# A minibinder interface with a Phycisphaerae nucleoside phosphorylase domain

The target is a nucleoside phosphorylase domain-containing protein from Phycisphaerae.

Target sequence: MSPAPLIICPLHFERAHLRRRLPPSWTVCVGGRGASSITRWVERQPEPAGPVVLAGLAGALTVGVVDPGQAATVSHVRAPEGGSWRPTWPASPSTGCVATSVEAMLTTPADRVACHTATGADLVDEESVAFARSVTERGWSSWGIVRGVSDAADTRLPPGVSGWVGEDGRTRGLRVALTVMRHPGAVVAMGHLRTSSRGALDAVARLLVRCAGA

Starting minibinder sequence: MSERFRALMKIIVIILADEYDVDEDEAAEEFMRIFKKNFNEGVANDDDDQVEALLKSFAEYEERLEEKEDED

Folding the sequences together gives this model.
Amino acid sequence: MSPAPLIICPLHFERAHLRRRLPPSWTVCVGGRGASSITRWVERQPEPAGPVVLAGLAGALTVGVVDPGQAATVSHVRAPEGGSWRPTWPASPSTGCVATSVEAMLTTPADRVACHTATGADLVDEESVAFARSVTERGWSSWGIVRGVSDAADTRLPPGVSGWVGEDGRTRGLRVALTVMRHPGAVVAMGHLRTSSRGALDAVARLLVRCAGA
Amino acid sequence: MSERFRALMKIIVIILADEYDVDEDEAAEEFMRIFKKNFNEGVANDDDDQVEALLKSFAEYEERLEEKEDED
């Protein structure tokens, strides 16, 4: 009997969404947002008995590789400063994407093009590089990354979105409310982002189950 | 006034439902109950500030959800 994967999400709403759609025997944790939070999460515990999989949302850097509402496995992780890692889970050959991480959200198409040019990455998040580096440094044998796309390369993100979630992965609800009061037109973009994010997390759950069963 | 305020309430409910894995309709019902209580208390003290009642209700409901999450 193979141990169930341990699923780690940067954000609380990612965990909340995924745990209802994954087998009850799987553990789904919050690791926090960003490189420092994920690094500390990896450092605080022994190697899990089964695979450890970073799961959550990412932005697209390229058009048409992974559309909003869809998910992909990550076959390579590349850092802007030149590091590179290959996930070891799932064990089967993967046609997955290249992921990179940045410290601050890329809110303009020009920034996303520059990031793609520097890294060759298809997807961008805030945790994949730190996760890959940390688990590799600790010598963990079975680790992977699955990301769902919440926003397309050409998507305009709502104003102030980078401040909506804290390092503990918790949504700062009052800050989001203040954004609505200052920018009422942002409600439409927020609704679209929520819809695509929830669809993407549905896709992440399905992909996780498929990969674990293979 | 009413359109903006309703939009704000809807967003608060959605955020809390998504964050704490609560059914959206249940969250809406409970939040509205807390809001009506807090607004009525304000009116009884000659304070009919809807925004103040909303912010108080958000903090109160979030605290309840955190406490329940910790119990699990």

All structures and outcomes described here come from computation, and none from experiment.

## The polar end of the first helix

The first trial changes binder Glu19 to Asp, and the model predicts impaired binding. Glu19 forms a salt bridge with target Arg170 and hydrogen bonds with target Thr171. Asp keeps the bonds to Thr171, touches target His12 and makes a backbone hydrogen bond with Arg170, but the salt bridge disappears, as does the hydrogen bond from binder Tyr20 to Arg170. The shorter side chain probably cannot place its charge as well. The starting design remains the parent, the best design so far, on which the next mutation is made.

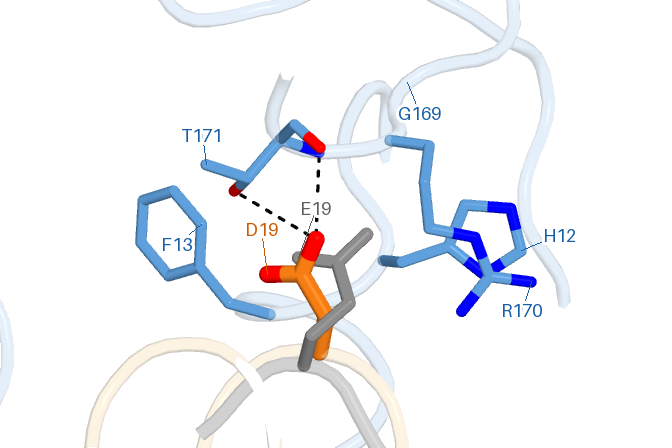
Binder Glu19 to Asp, with the old side chain in gray, the new one in orange and target residues, including His12, Arg170 and Thr171, in blue. These views use one predicted model apiece and draw its polar contacts as dashes; the text goes by what most predictions agree on, which may be fewer bonds.

The second trial combines binder Ile11 to Pro with Glu19 to Tyr, and is predicted to bind far worse than the parent. No reliable complex emerges. Proline could distort the helix where Ile11 rests on target Val180, while tyrosine lacks the charge that pairs with Arg170. Either could be responsible, and neither is kept.

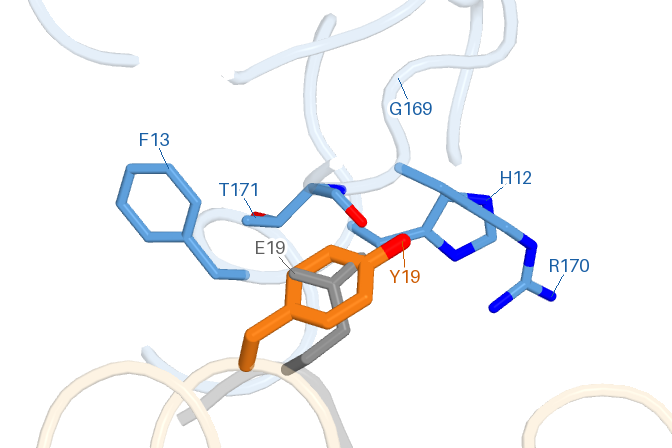
Binder Glu19 to Tyr beside target His12, Arg170 and Thr171.

## The acidic turn and the third helix

With binder Asp21 to Glu and Phe58 to Gly, the modelled interaction is strongly disfavored. In the parent, the loop residue Asp21 pairs with target Arg19 and Arg20, and Phe58, on the third helix, covers target Gly173 and Leu174. Glutamate preserves the charge at a longer reach, whereas glycine removes the ring altogether. The variant has no dependable placement to show which matters more, and it is dropped.

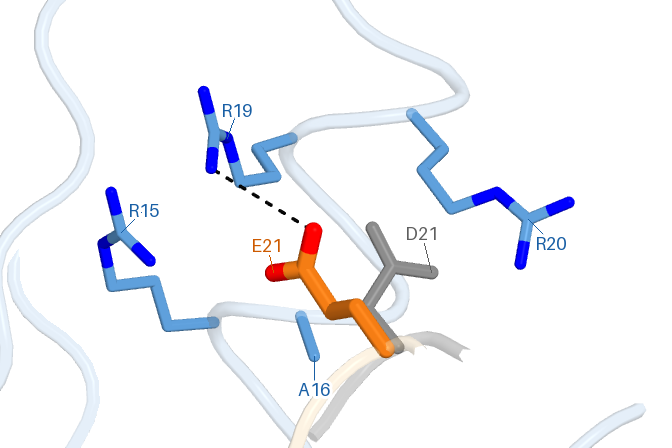
Binder Asp21 to Glu near target Ala16, Arg19 and Arg20.

Binder Asp21 to Tyr together with Glu24 to Lys likely disfavors complex formation, by a wide margin. Glu24, on the second helix, normally forms a salt bridge with target Arg194. The pair removes negative charge facing target arginines and adds a positive one, which may explain why the model cannot settle on a binding mode. The parent stands.

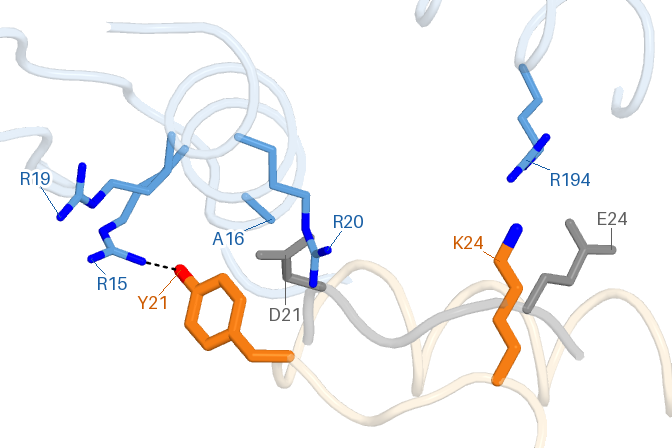
Binder Asp21 to Tyr and Glu24 to Lys, with target Arg19, Arg20 and Arg194.

For binder Ile14 to Val with Leu55 to Trp, predicted affinity falls far below the parent's. Ile14 lies against target Arg194, and Leu55, on the third helix, only grazes target Leu174. The mutant's position on the target is uncertain. A bulky tryptophan might crowd the interface, but this trial cannot separate the mutations, and both are discarded.

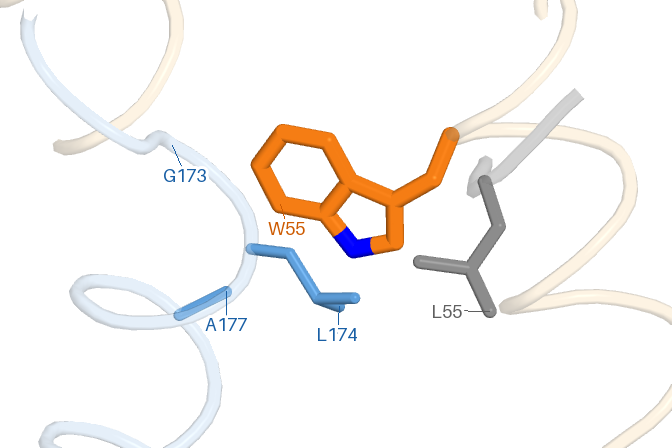
Binder Leu55 to Trp near target Gly173, Leu174 and Ala177.

## Along the first helix

For binder Ile14 to Gly, computed affinity holds about steady. Contact with target Arg194 dwindles to almost nothing, so this side chain seems to contribute little. That casts more suspicion on Trp55 in the preceding trial, without proving it. With no gain, the parent keeps Ile14.

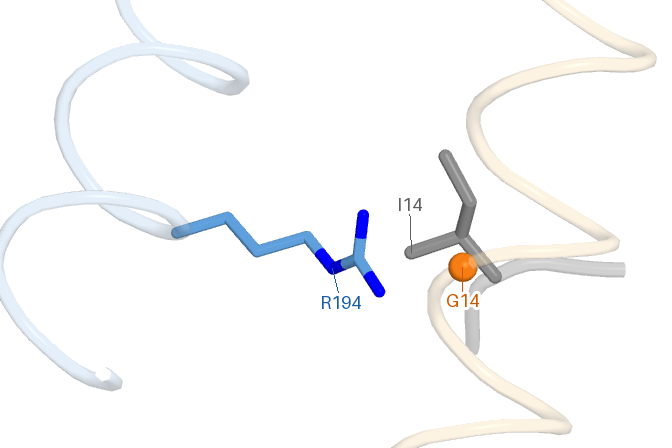
Binder Ile14 to Gly beside target Arg194.

The model predicts severely impaired binding for binder Asp18 to Val. Asp18 forms salt bridges with target Arg194 and Arg198, which valine cannot do, and no credible complex remains. Because this mutation is made alone, it marks Asp18 as important, most plausibly for its charge. The aspartate stays.

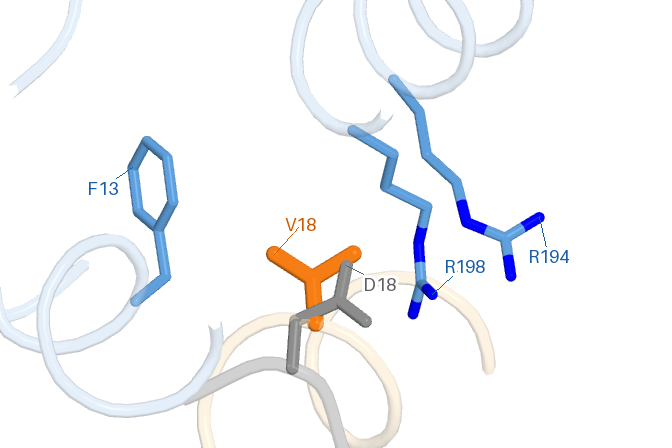
Binder Asp18 to Val with target Phe13, Arg194 and Arg198.

Binder Arg4 to Ile is expected to bind about as well as the parent. Near the start of the helix, Arg4 rests against target Pro184, while isoleucine merely brushes target Met181. Binder Glu19 and Phe58 also lose some packing, at no clear cost. Position 4 appears peripheral, and the mutation is not adopted.

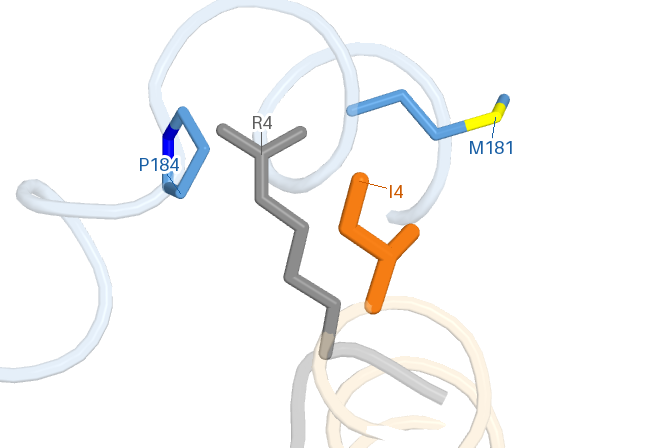
Binder Arg4 to Ile near target Met181 and Pro184.

With binder Ile11 to Val and Ile15 to Val, the predicted interaction is favored. Val11 still sits on target Val180. Val15 retains contact with target Thr171 and Val176 but no longer reaches Gly173. Slightly smaller hydrophobic groups may let the helix seat more comfortably, although the contacts do not establish this or show which mutation helps. The double mutant becomes the parent.

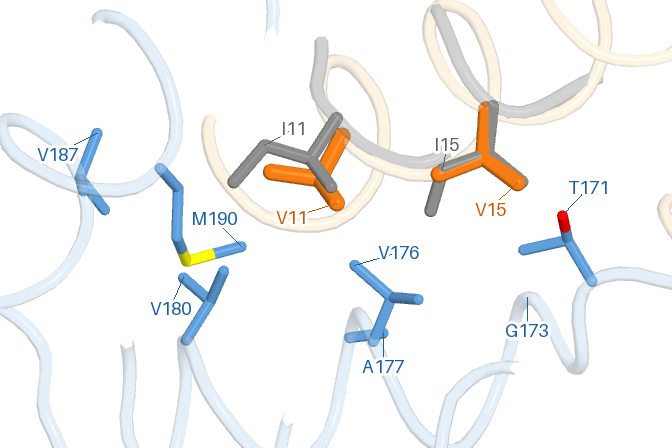
Binder Ile11 to Val and Ile15 to Val, with target residues including Thr171, Val176 and Val180.

## Around target Arg170, Gly173 and Ala177

Binder Leu55 to Gly with Glu66 to Asp likely leaves complex formation about unchanged. Position 55 loses its contact with target Leu174. Asp66 forms a salt bridge with target Arg170, which Glu66 scarcely reaches, while binder Glu19 and Glu69 lose theirs. Binder Glu19 and Tyr20 pick up contacts with target His12. These gains and losses may cancel, and the parent is retained.

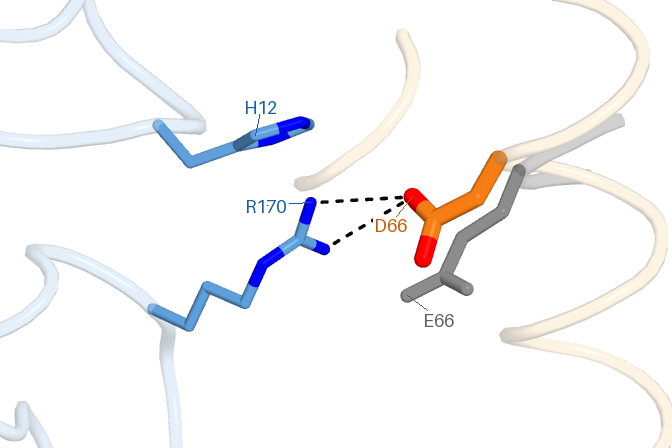
Binder Glu66 to Asp with target His12 and Arg170.

For binder Ile12 to Phe, predicted affinity is diminished. Ile12, on the first helix, lightly touches target Leu174 and Ala177, but the larger ring finds no lasting contact. New contacts appear around target Met181 and Pro184, while binder Val15 loses target Val176, and binder Glu19 and Tyr20 lose their polar bonds to target Arg170. The ring seems to shift the helix, and it is not kept.

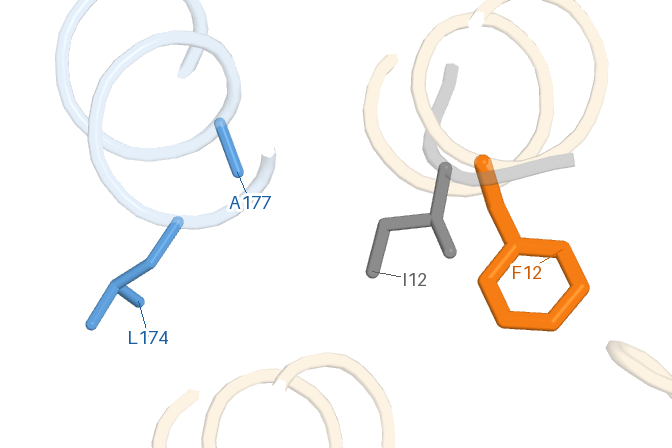
Binder Ile12 to Phe near target Leu174 and Ala177.

For binder Ile12 to Leu, computed affinity improves. Leucine makes only glancing contact with target Gly173 and Ala177, and binder Asp21 loses its contact with target Ala16, so the contacts do not explain the gain. Leucine generally suits helices better than isoleucine and is less bulky than phenylalanine, either of which may matter here. Leu12 joins both valines in the new parent.

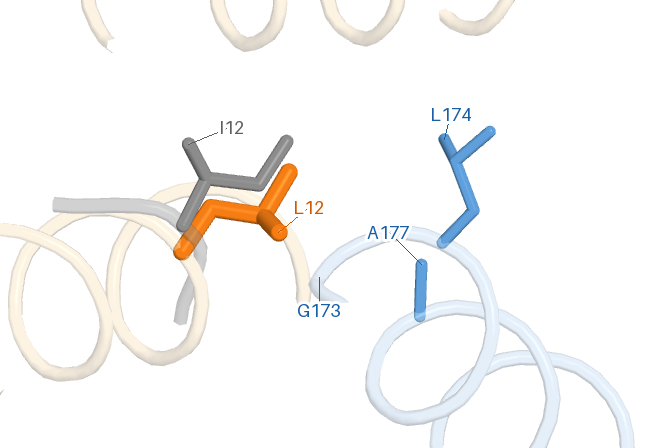
Binder Ile12 to Leu near target Gly173, Leu174 and Ala177.

The model predicts weaker binding for binder Phe58 to Thr. Threonine keeps the contact with target Gly173 and adds Leu174, but the first helix rearranges. Binder Val11 trades target Val180 for Val187, and binder Leu12 presses closer to target Val176 and Ala177. Binder Leu8 and Val15 lose target Ala177 and Thr171, respectively. A large ring over the exposed glycine backbone may help hold the binder in register, so the parent, with Phe58, carries on.

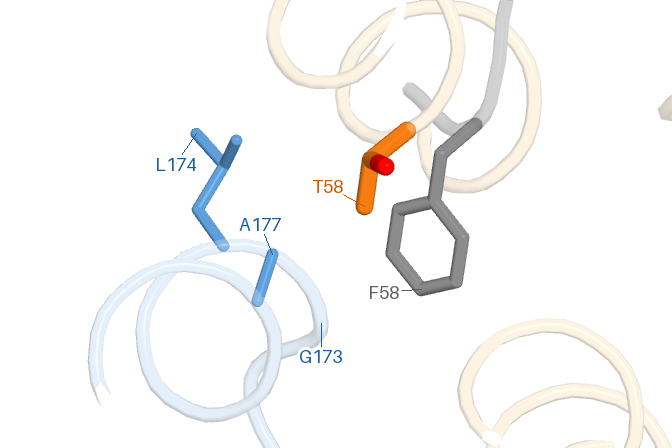
Binder Phe58 to Thr with target Gly173, Leu174 and Ala177.

Binder Tyr20 to Phe is predicted to bind about as well as the parent. Either ring lies against target Arg170, and binder Asp21 regains contact with target Ala16. The hydroxyl makes no hydrogen bond to Arg170 in this parent, which probably explains why it is dispensable. Tyr20 is retained.

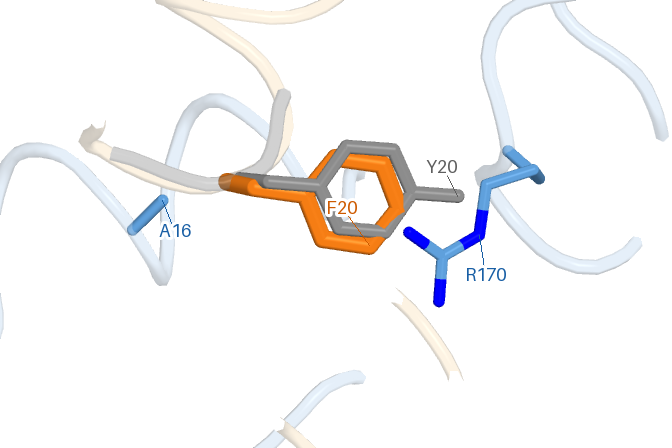
Binder Tyr20 to Phe with target Ala16 and Arg170.

## The hydrophobic face and its charged rim

With binder Leu8 to Asp and Asp21 to Tyr, the modelled interaction is heavily disfavored. Leu8 lies across target Ala177, Val180 and Met181, a nonpolar patch where a carboxylate would be costly to bury. Tyr21 also gives up the salt bridge with target Arg20. No trustworthy structure is available to apportion the loss, and both mutations are dropped.

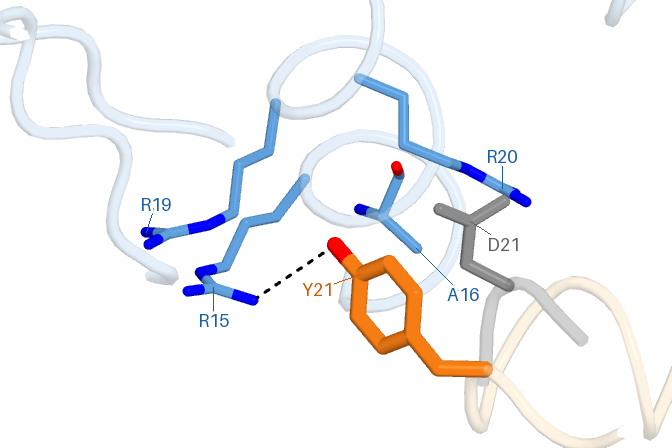
Binder Asp21 to Tyr near target Ala16, Arg19 and Arg20.

Binder Phe58 to Tyr likely leaves complex formation much as it is. The ring still covers target Gly173, and binder Asp21 again touches target Ala16. Set beside the threonine result, this suggests that the ring matters and an added hydroxyl is tolerated. The parent is unchanged.

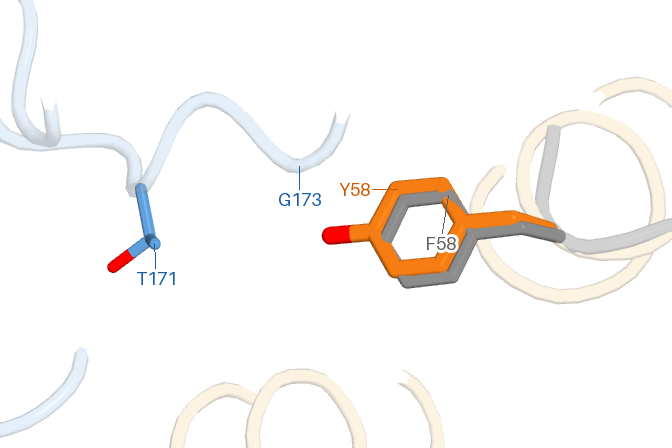
Binder Phe58 to Tyr with target Thr171 and Gly173.

For binder Leu12 to Val with Glu19 to Lys, predicted affinity is greatly diminished, and the model finds no convincing complex. Valine shortens a side chain that only skims target Gly173 and Ala177. Lysine puts a positive charge where glutamate pairs with target Arg170. Repulsion is a plausible cause, though it is not tested alone, and neither mutation is carried forward.

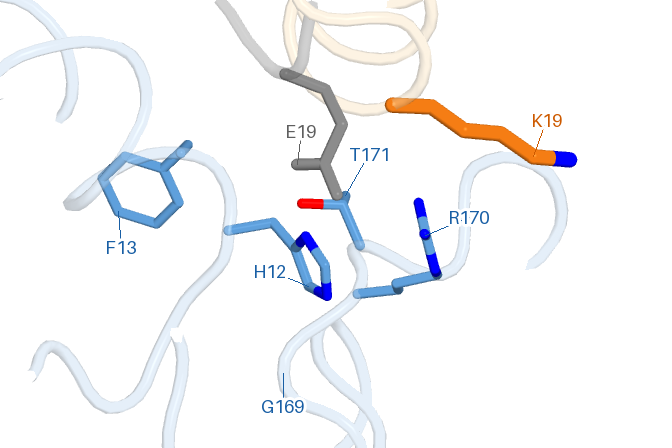
Binder Glu19 to Lys beside target His12, Arg170 and Thr171.

## The complete interface

The best design overall carries Ile11 to Val, Ile12 to Leu and Ile15 to Val. It is predicted to bind far better than the starting design, with a confidently modelled interface.

Final sequence: MSERFRALMKVLVIVLADEYDVDEDEAAEEFMRIFKKNFNEGVANDDDDQVEALLKSFAEYEERLEEKEDED

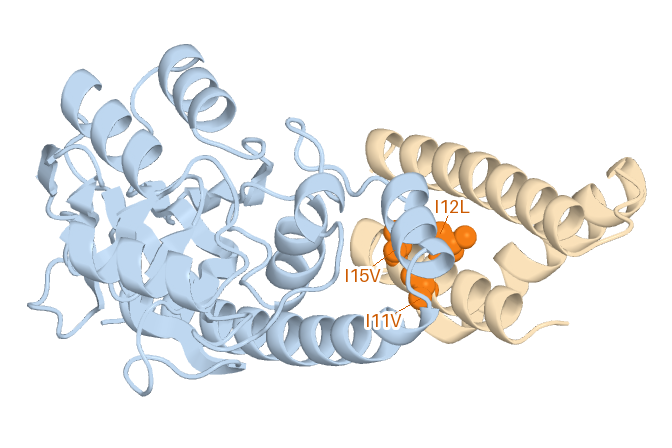
The final complex, with the target in pale blue, the binder in pale orange and side chains that differ from the start as orange spheres.

The predictions favor a first helix that presents modest aliphatic side chains to the target surface running from Thr171 to Met181. Binder Leu8 covers target Ala177, Val180 and Met181, and the valines at 11 and 15, tested as a pair, meet target Val180, Met190, Thr171 and Val176. Leucine is preferred at binder position 12, and an aromatic ring at 58 suits target Gly173.

Around this core, the target's arginines call for acidic partners. The clearest cases are binder Asp18, facing target Arg194 and Arg198, and binder Glu19, long enough to pair with target Arg170 while bonding to Thr171. Binder Asp21 and Glu24 pair with target Arg20 and Arg194, and binder Glu66 and Glu69 with Arg170, though none is tested alone. Binder positions 4 and 14 appear tolerant, and position 20 accepts Phe or Tyr.

The predictions argue against removing the acid at binder position 18, shortening it at 19, placing phenylalanine at 12 or losing the ring at 58. Proline within the first helix, charge on the nonpolar patch, tryptophan at 55, and lysine or tyrosine in place of the acids are also suspect, on evidence from combined mutations only.